# Tuning a minibinder against a putative cysteine synthase

The target is a putative cysteine synthase from Sinorhizobium fredii. Its binding site spans several helices and neighbouring loops, and the binder is a helical protein of 116 residues. All structures and binding effects described here are computed predictions, not laboratory measurements.

Target sequence: MLHTTVTQLIGQTPVMSIDVPGRNATLVLKIEKNNPGGSMKDRMARSMVIAALQDGRLPPGGTIVESSSGNTGTGLALAALEFGLRFIAVVDHHAAPDKIRMMRALGAEIRYVEGDFREDEVAVVERQRLAAQLGAQLPGALFMNQSDNPANPEGYTGLVDELVAQLPDGIDAFVGCVGTGGSMTGISQRLKRNNPAVRTIAVEPAGSIVFGKPGHPYYQSGTGTPAGDEVGKVLDYGCIDEGVQVTDTQAFETARYIARRKGLLVGGSTGGAIYKALEFIGAGKLTGTVVTTVADGGEKYLGTIFDEEWMAKRRLLDPAIAAQLDGWLFGKARAA

Starting binder: SPEELFRQAYKYLLMGRFEEALKRLEEVVKENPDHPYALYNIALVHFWQGNTEKSIETFERAIEVDPSNVLYWAWLAFLLYRTGRPEEARKVLEEGLQRFPESERLKELLERLKKE

In silico complex, binder last:
Amino acid sequence: MLHTTVTQLIGQTPVMSIDVPGRNATLVLKIEKNNPGGSMKDRMARSMVIAALQDGRLPPGGTIVESSSGNTGTGLALAALEFGLRFIAVVDHHAAPDKIRMMRALGAEIRYVEGDFREDEVAVVERQRLAAQLGAQLPGALFMNQSDNPANPEGYTGLVDELVAQLPDGIDAFVGCVGTGGSMTGISQRLKRNNPAVRTIAVEPAGSIVFGKPGHPYYQSGTGTPAGDEVGKVLDYGCIDEGVQVTDTQAFETARYIARRKGLLVGGSTGGAIYKALEFIGAGKLTGTVVTTVADGGEKYLGTIFDEEWMAKRRLLDPAIAAQLDGWLFGKARAA
Amino acid sequence: SPEELFRQAYKYLLMGRFEEALKRLEEVVKENPDHPYALYNIALVHFWQGNTEKSIETFERAIEVDPSNVLYWAWLAFLLYRTGRPEEARKVLEEGLQRFPESERLKELLERLKKE
């Protein structure tokens, strides 16, 4: 189809399988890094802006505001450009310079919160406070508020419709990362409406508080809820069969493994989801068609996850992970 | 029913399935050609699909049907400006401000035109 706008290029992403020989399972990757903003967040960003324009909360030529220096910020910058809006991204000084440059290249205005913050500290609260303040005080402005915006999970229902069409033999499980809860909720609710027996497994970083575990720092970006922040109000725990944690080492070594073995550069949160999906398949806990998303590409992590010195300095290297993955991918399940 | 068609259209809009949304909205307009909220949504869908001329025409029709909604005037002026028709945009804003002298939306748009 010939499209005339960049937002029309959002979605309709391909799927690919990772073979799991000797297992009664197929791991299917939904390639959301192929969205024009480079991540699945393009879907929810478009949805939130459309909802606000449609119901009149956001005027023509208005301003959207959000706390994000990551994939949500890029998605909103793209949507604002296409719909003729201004976008103010509220960030802190821990934001990666290349992520800021990307948002600026798409026309975003950058606003920094004041103060020094540790990686695991109150900067999220201050960013959200400033974003809400700007949305309330600037004429024609609106804080998108992704963690409490029902248009966030609604933006992912089209992803499931694509999966159903791409996988006509059915979907037996979904393994997804949980950040705000938007994609996990939107995907899981829609999948269970189609098939109530589908297994839905939410993956959070070790140190994330989504499923009630103690909080501590972690390096996985774009996923989890750190200590001191609130779990997104959009998260529907009722559509999640199991919540599990994945360490930074497990997530990042898996991303590195997939790059070397499959030629697919995936982000850290994707590495975590793949690790847990393969662990469950390898243990015989999941069979049939097991779906996860490649939420973003590894190209954004070349200076971190794919930098040996960066990994070593943070004690994140563990060659045992590759051996585990080899065992799950190439070993045979025991006869039950 | 028109309520069900609007609900279906809204869900398609959030998915970015604009053609499916438009089909439902056009069914509403077939039953009530002067339904201003359906015309508003149809105009937005045309804008989001890059059919800006048709969006402008549909906002003009929405204003004919319901000149009391300032948002239609704001959108029409915005789209005219965005397509390189600033004199027409200014005329729409000036006429709108005669009808809605207290509109912050129209005042803000007019000030943006003056800066550019």
């Amino acid at each position: 189809m010939l499209h005339t706008t960049v937002t029309q290029l959002i979605g309709q992403t391909p799927v690919m399988s990772i073979d799991v020989p000797g297992r009664n399972a197929t791991l299917v990757l939904k390639i959301e890094k192929n969205n024009p903003g480079g991540s699945m967040k393009d879907r929810m960003a478009r949805s939130m802006v459309i909802a606000a324009l449609q119901d009149g909360r956001l005027p023509p030529g208005g301003t959207i505001v959000e706390s994000s220096s990551g994939n949500t910020g890029t998605g909103l910058a793209l949507a604002a450009l296409e719909f003729g809006l201004r976008f103010i991204a509220v960030v802190d000084h821990h934001a990666a310079p290349d992520k800021i440059r990307m948002m600026r290249a798409l026309g975003a205005e950058i606003r920094y919160v004041e103060g020094d913050f540790r990686e695991d500290e109150v900067a999220v609260v201050e960013r959200q406070r400033l974003a809400a303040q700007l949305g309330a005080q600037l004429p024609g402005a609106l804080f998108m508020n992704q963690s409490d915006n029902p248009a966030n999970p609604e933006g992912y229902t089209g992803l499931v419709d694509e999966l159903v069409a791409q996988l006509p033999d059915g979907i037996d499980a979904f393994v997804g990362c949980v950040g705000t809860g938007g994609s996990m909720t939107g995907i899981s609710q829609r999948l269970k409406r189609n098939n109530p027996a589908v297994r839905t497994i939410a993956v959070e970083p070790a140190g994330s508080i989504v499923f009630g575990k103690p909080g501590h720092p972690y390096y996985q970006s774009g996923t989890g809820t750190p200590a001191g922040d609130e779990v997104g109000k959009v998260l529907d725990y009722g559509c999640i069969d199991e919540g599990v944690q994945v360490t930074d080492t497990q997530a990042f070594e898996t991303a590195r493994y997939i790059a070397r073995r499959k030629g697919l550069l995936v982000g850290g949160s994707t590495g975590g989801a793949i690790y847990k999906a393969l662990e469950f398949i390898g243990a015989g806990k999941l069979t049939g068609t097991v779906v996860t998303t490649v939420a973003d590409g590894g190209e954004k992590y070349l200076g971190t996850i794919f930098d040996e010195e960066w990994m070593a300095k943070r004690r994140l290297l563990d060659p045992a992970i590759a051996a585990q993955l080899d065992g799950w991918l190439f070993g045979k399940a025991r006869a039950a | 029913s028109p309520e069900e068609l609007f609900r279906q259209a809204y869900k398609y809009l959030l998915m970015g399935r604009f053609e499916e949304a438009l089909k439902r909205l056009e069914e509403v307009v077939k039953e009530n050609p002067d339904h201003p909220y359906a015309l508003y949504n149809i105009a937005l869908v045309h804008f989001w699909q890059g059919n800006t001329e048709k969006s402008i025409e549909t906002f003009e029709r929405a204003i004919e049907v319901d000149p009391s909604n300032v948002l239609y005037w704001a959108w029409l002026a915005f789209l005219l400006y965005r397509t390189g028709r600033p004199e027409e945009a200014r005329k729409v804003l000036e006429e709108g401000l005669q009808r809605f002298p207290e509109s912050e939306r129209l005042k803000e748009l007019l000030e943006r035109l003056k800066k550019e």

The site offers hydrophobic side chains at target Ile50, Leu53 and Phe83, a polar amide at target Gln54, and negative charges at target Glu154 and Asp161. A loop presents target Pro59, Pro60 and Gly61.

All mutations are in the binder, and target residues are always labelled as such. Each mutant is compared with the baseline, the best design so far.

## 1. Positions 37 and 71

Arginine in place of Tyr37 and valine in place of Leu71, versus the starting baseline: predicted binding is slightly weaker.

Tyr37, on helix 3, hydrogen-bonds to target Gln54, while Leu71, on helix 5, grazes target Gly56 and Pro60. Neither replacement keeps a consistent contact, and Phe78 loses its packing against target Gly84. Either mutation could account for the small cost, and the baseline stands.

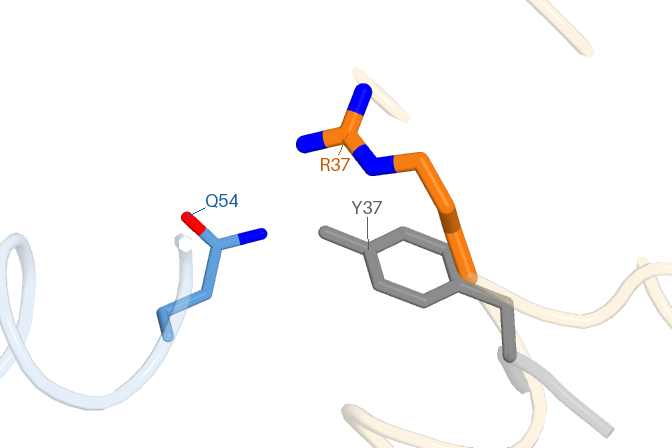
Arginine (orange) in place of Tyr37 (gray), with target Gln54 (blue). The close-ups each come from a single predicted structure, whose polar contacts are dashed; the text follows the consensus of the predictions, so the two can differ.

## 2. Positions 37 and 49

With arginine in place of Tyr37 and leucine in place of Gln49, the modelled complex seems about as tightly bound.

Arg37 only brushes target Gln54. Further along helix 3, the backbone hydrogen bond from Gln49 to target Thr4 gives way to faint leucine contacts with target Thr4 and Gln8. Leu13 and Leu14 gain packing while Tyr10 and Phe47 lose some, so the changes may cancel. Neither mutation is kept.

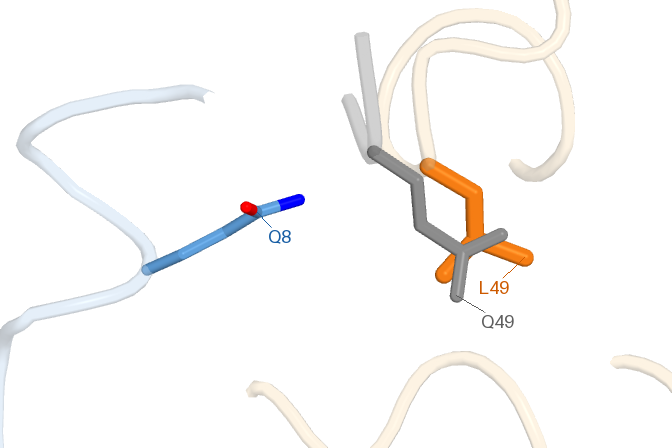
Leucine in place of Gln49, with target Gln8.

## 3. Positions 16 and 48

This mutant has tyrosine in place of Gly16 and methionine in place of Trp48; its predicted classification is affinity-neutral.

Gly16, in a loop, hardly reaches target Arg46. Tyrosine hydrogen-bonds to target Thr7 and lies against target Thr7, Gln8, Arg46 and Ile50. On helix 3, Met48 covers target Ile50, Leu53 and Phe83, as tryptophan does.

The gains may be offset nearby: Met15 loses its backbone hydrogen bond to target Arg46, Arg17 its salt bridge to target Asp161, and Phe18 its contact with target Ile50. The baseline is unchanged.

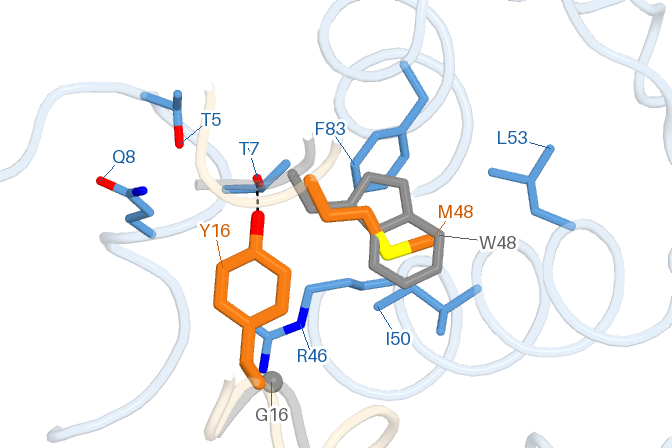
Methionine in place of Trp48 and tyrosine in place of Gly16, with target Thr7, Gln8, Arg46, Ile50, Leu53 and Phe83.

## 4. Positions 37 and 47

Arginine in place of Tyr37 and methionine in place of Phe47, versus the baseline: predicted binding is slightly stronger.

On helix 3, Tyr37 bonds to target Gln54 and Phe47 rests against target Phe83, yet neither replacement engages the target consistently. Elsewhere, Leu14 gains packing against target Ile50, and Tyr40 against target Gln54. The contacts at the mutated positions do not explain the gain. Both mutations enter the baseline.

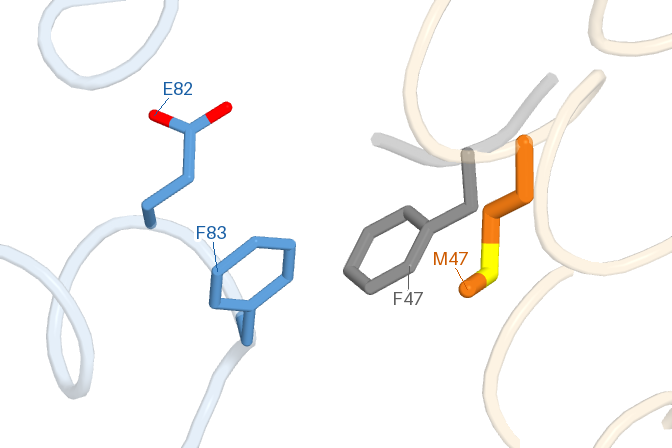
Methionine in place of Phe47, with target Glu82 and Phe83.

## 5. Positions 10 and 40

With valine in place of Tyr10 and glutamine in place of Tyr40, the modelled complex seems more tightly bound.

On helix 1, valine preserves tyrosine's contact with target Gln54. On helix 3, Tyr40 leans on target Gln54 and hydrogen-bonds to the backbone of target Leu53, whereas Gln40 bonds to the backbone of target Gln54. A slim, flexible amide may fit here better than a ring, although this mutant cannot separate the two mutations. Both are carried forward.

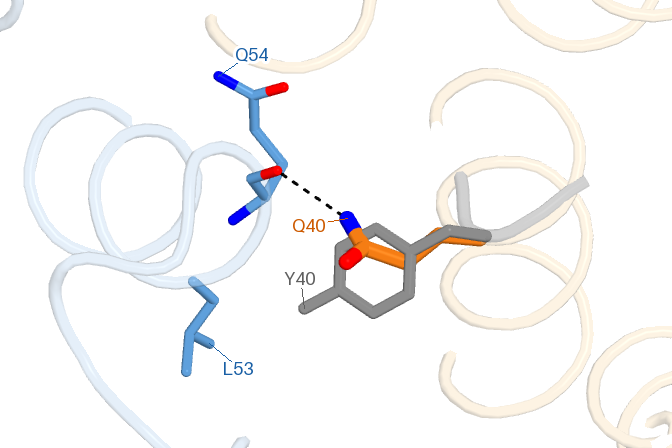
Glutamine in place of Tyr40, with target Leu53 and Gln54.

## 6. Positions 10, 40 and 47

This mutant has tyrosine in place of Val10, tryptophan in place of Gln40 and phenylalanine in place of Met47; it is predicted to be slightly affinity-reducing.

Tyr10 still meets target Gln54, Trp40 keeps the bond to that residue's backbone and adds packing, and Phe47 regains target Phe83. However, Leu14, Leu44 and Leu71 lose contact with target Ala151, Gln54 and Pro59, respectively. Added bulk may shift how the binder sits. The baseline stays.

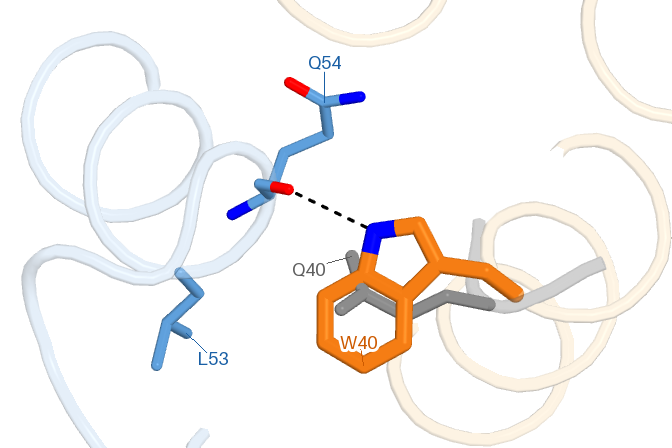
Tryptophan in place of Gln40, with target Leu53 and Gln54.

## 7. Tyrosines at positions 10, 40 and 47

Tyrosine in place of each of Val10, Gln40 and Met47, versus the baseline: predicted binding is weaker.

Position 10 moves its contact from target Gln54 to target Ala51. Tyr40 lies against target Gln54, its hydrogen bond switching to the backbone of target Leu53, and Leu44 again loses target Gln54. Tyr47, like methionine, finds no lasting partner. A ring at position 40 may crowd its neighbours, but the cause is not isolated. None of these mutations is kept.

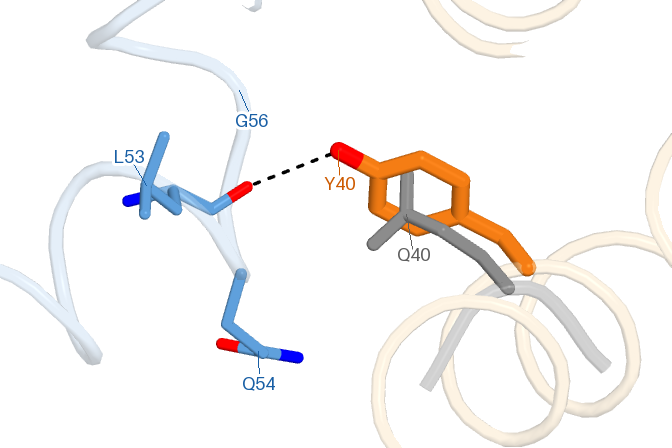
Tyrosine in place of Gln40, with target Leu53, Gln54 and Gly56.

## 8. Positions 11, 15, 48 and 78

With arginine in place of both Lys11 and Met15, phenylalanine in place of Trp48 and tryptophan in place of Phe78, the modelled complex seems more loosely bound.

On helix 1, the salt bridge from Lys11 to target Glu154 fades to a marginal contact. Arg15 keeps the backbone bond to target Arg46 and trades methionine's packing against target Gly158 for salt bridges to target Glu154 and Asp161 and a hydrogen bond to target Thr157. It also approaches target Arg190, whose positive charge may repel it.

Both aromatic replacements keep their predecessors' partners, while Asn41 loses its hydrogen bond to target Gln54. The polar losses plausibly outweigh the gains, and the baseline holds.

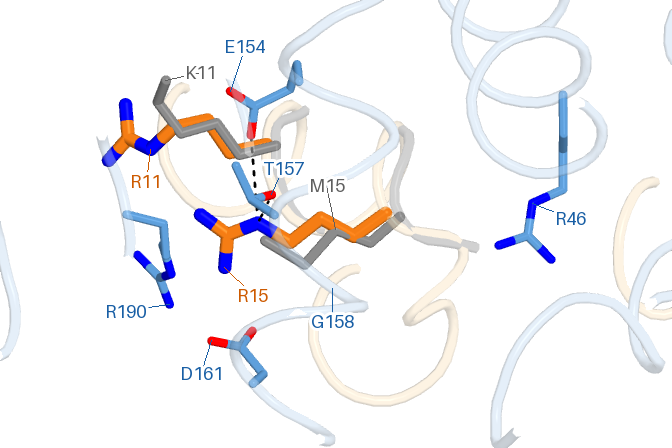
Arginine in place of both Met15 and Lys11, with target Arg46, Glu154, Thr157, Asp161 and Arg190.

## 9. Positions 10, 40 and 47 revisited

This mutant has tryptophan in place of Val10, tyrosine in place of Gln40 and phenylalanine in place of Met47; its predicted classification is strongly affinity-reducing.

Trp10 maintains contact with target Gln54, Tyr40 bonds to the backbone of target Leu53 as well as target Gln54, and Phe47 only skims target Phe83. Leu14 loses target Ser47 and Ala151, and Leu71 loses target Pro59. Bulky rings may unseat helix 1, but other contacts appear, and the size of the drop is not well explained. The mutant is set aside.

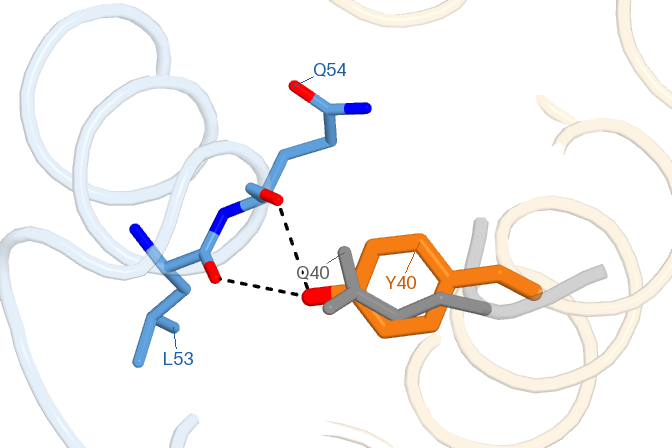
Tyrosine in place of Gln40, with target Leu53 and Gln54.

## 10. Positions 15, 78 and 96

Arginine in place of Met15, tryptophan in place of Phe78 and alanine in place of Gly96, versus the baseline: predicted binding is about equivalent.

Arg15 again pairs with target Glu154 and Asp161 near target Arg190, while Arg17 loses its bridge to target Asp161. The binder's arginines may be competing for that carboxylate. On helix 5, Trp78 covers target Pro60, Gly61 and Gly84 just as phenylalanine does. Position 96, on helix 6, has no stable target contact in either form. Nothing is carried forward.

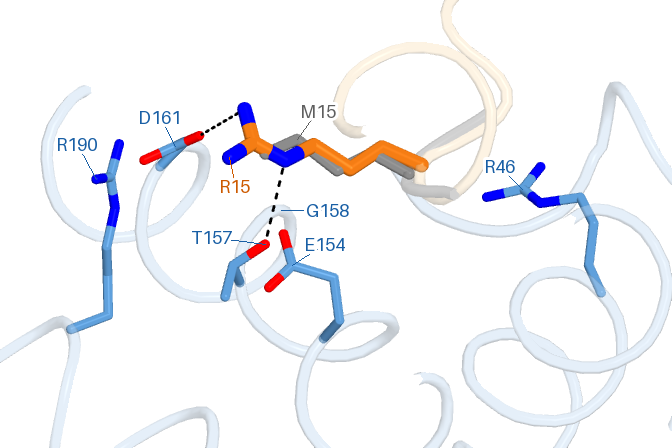
Arginine in place of Met15, with target Arg46, Glu154, Thr157, Asp161 and Arg190.

## 11. Positions 10, 47 and 48

With tyrosine in place of Val10 and phenylalanine in place of both Met47 and Trp48, the modelled complex seems slightly more tightly bound.

Tyr10 stays against target Gln54, Phe47 recovers target Phe83, and Phe48 keeps target Ile50, Leu53 and Phe83. Adjacent phenylalanines may suit this hydrophobic patch, though no single mutation can take the credit. Gln40 loses its hydrogen bond and Leu44 its packing at target Gln54, so neither contact appears essential. All three mutations join the baseline.

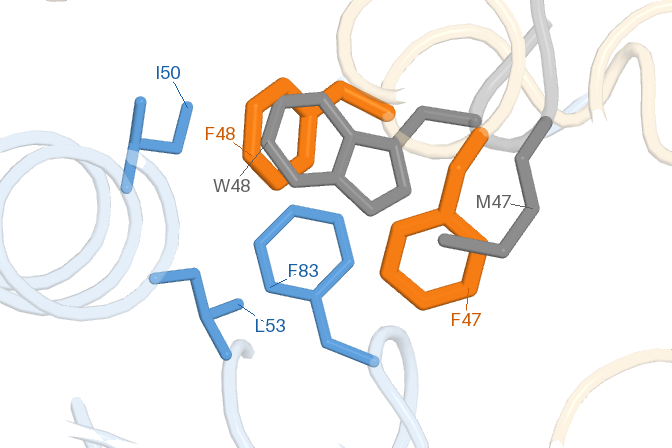
Phenylalanine in place of both Trp48 and Met47, with target Ile50, Leu53 and Phe83.

## 12. Positions 15, 49 and 78

This mutant has arginine in place of Met15, glutamate in place of Gln49 and tryptophan in place of Phe78; it is predicted to be affinity-neutral.

Glu49 keeps the bond to target Thr4, which uses the binder's backbone, and Trp78 keeps phenylalanine's loop contacts. Arg15 adds salt bridges to target Glu154 and Asp161, this time without displacing Arg17, so competition cannot be the whole explanation. Repulsion from target Arg190, or the cost of stripping water from charged groups, may cancel the benefit. The baseline remains.

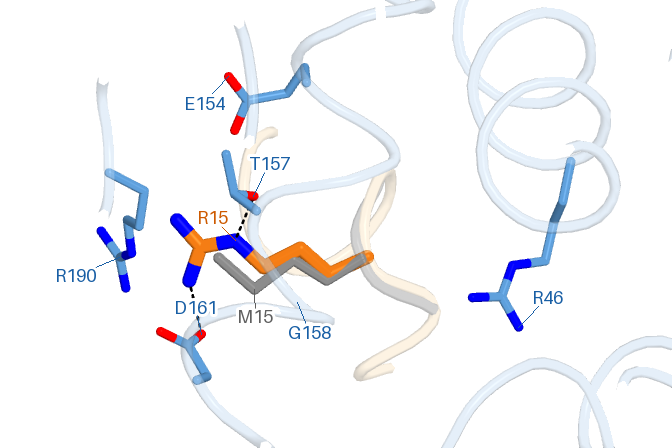
Arginine in place of Met15, with target Glu154, Thr157, Gly158, Asp161 and Arg190.

## 13. Positions 40, 48 and 112

Tyrosine in place of Gln40, tryptophan in place of Phe48 and tyrosine in place of Arg112, versus the baseline: predicted binding is far weaker.

Where Gln40 only grazes target Gln54, tyrosine rests against it and bonds to the backbone of target Leu53. Trp48 retains the same hydrophobic partners. On helix 7, Arg112 hydrogen-bonds to the backbone of target Gly61, whereas Tyr112 holds no persistent contact. That loss and the extra bulk on helix 3 may both contribute. These mutations are dropped.

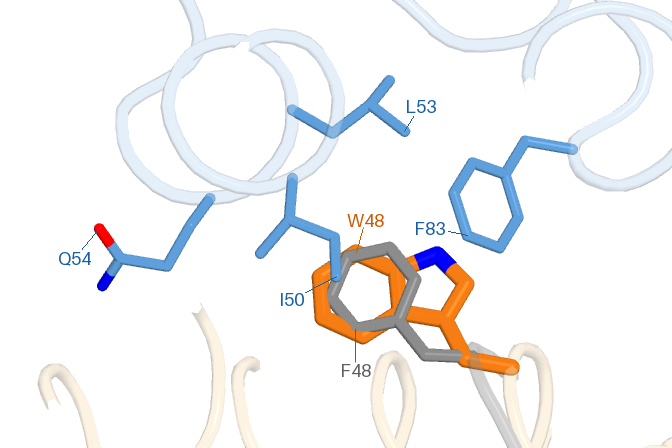
Tryptophan in place of Phe48, with target Ile50, Leu53, Gln54 and Phe83.

## 14. Position 109

With tyrosine in place of Leu109, the modelled complex seems about as tightly bound.

Leu109, on helix 7, scarcely reaches target Pro60, whereas tyrosine lies against it and hydrogen-bonds to its backbone. Meanwhile, Arg112 loses its bond to target Gly61, and Phe78 its contact with target Gly84. The mutation appears to exchange one hold on these loops for another, and it is not kept.

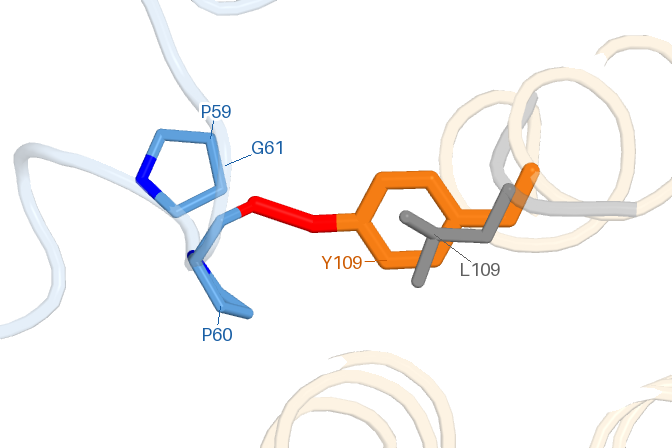
Tyrosine in place of Leu109, with target Pro59, Pro60 and Gly61.

## What this target wants from a binder

The best design is mutant 11, with a confidently modelled interface and predicted binding far stronger than at the start. Positions 10 and 47 have reverted, leaving arginine in place of Tyr37, glutamine in place of Tyr40 and phenylalanine in place of Trp48.

Final binder: SPEELFRQAYKYLLMGRFEEALKRLEEVVKENPDHPRALQNIALVHFFQGNTEKSIETFERAIEVDPSNVLYWAWLAFLLYRTGRPEEARKVLEEGLQRFPESERLKELLERLKKE

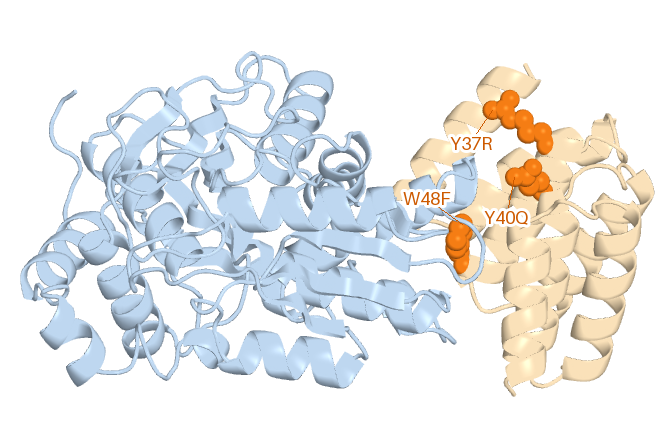
The final complex, with the target pale blue, the binder pale orange and side chains that differ from the start as orange spheres.

The predictions favor a hydrophobic centre. Leu14 lies across target Ser47, Ile50, Ala51, Ala151 and Glu154, while Phe18, Phe47 and Phe48 together cover target Ile50, Leu53 and Phe83. Ala74, Trp75 and Phe78 supply nonpolar surface around target Pro60.

Around this centre, the favored design pairs Lys11 with target Glu154 and Arg17 with target Asp161, with uncharged Met15 sufficient between them. Tyr10 and the amide of Asn41 engage target Gln54, while Arg82 and Arg112 hydrogen-bond to the backbone at target Glu82 and Gly61.

At position 40, the predictions favor glutamine over an aromatic ring: every mutant that reintroduces a ring fares worse, though always alongside other mutations. They also caution against replacing Lys11 or Arg112, on similarly combined evidence. Finally, they show no benefit from new contacts that displace existing ones or bring like charges together.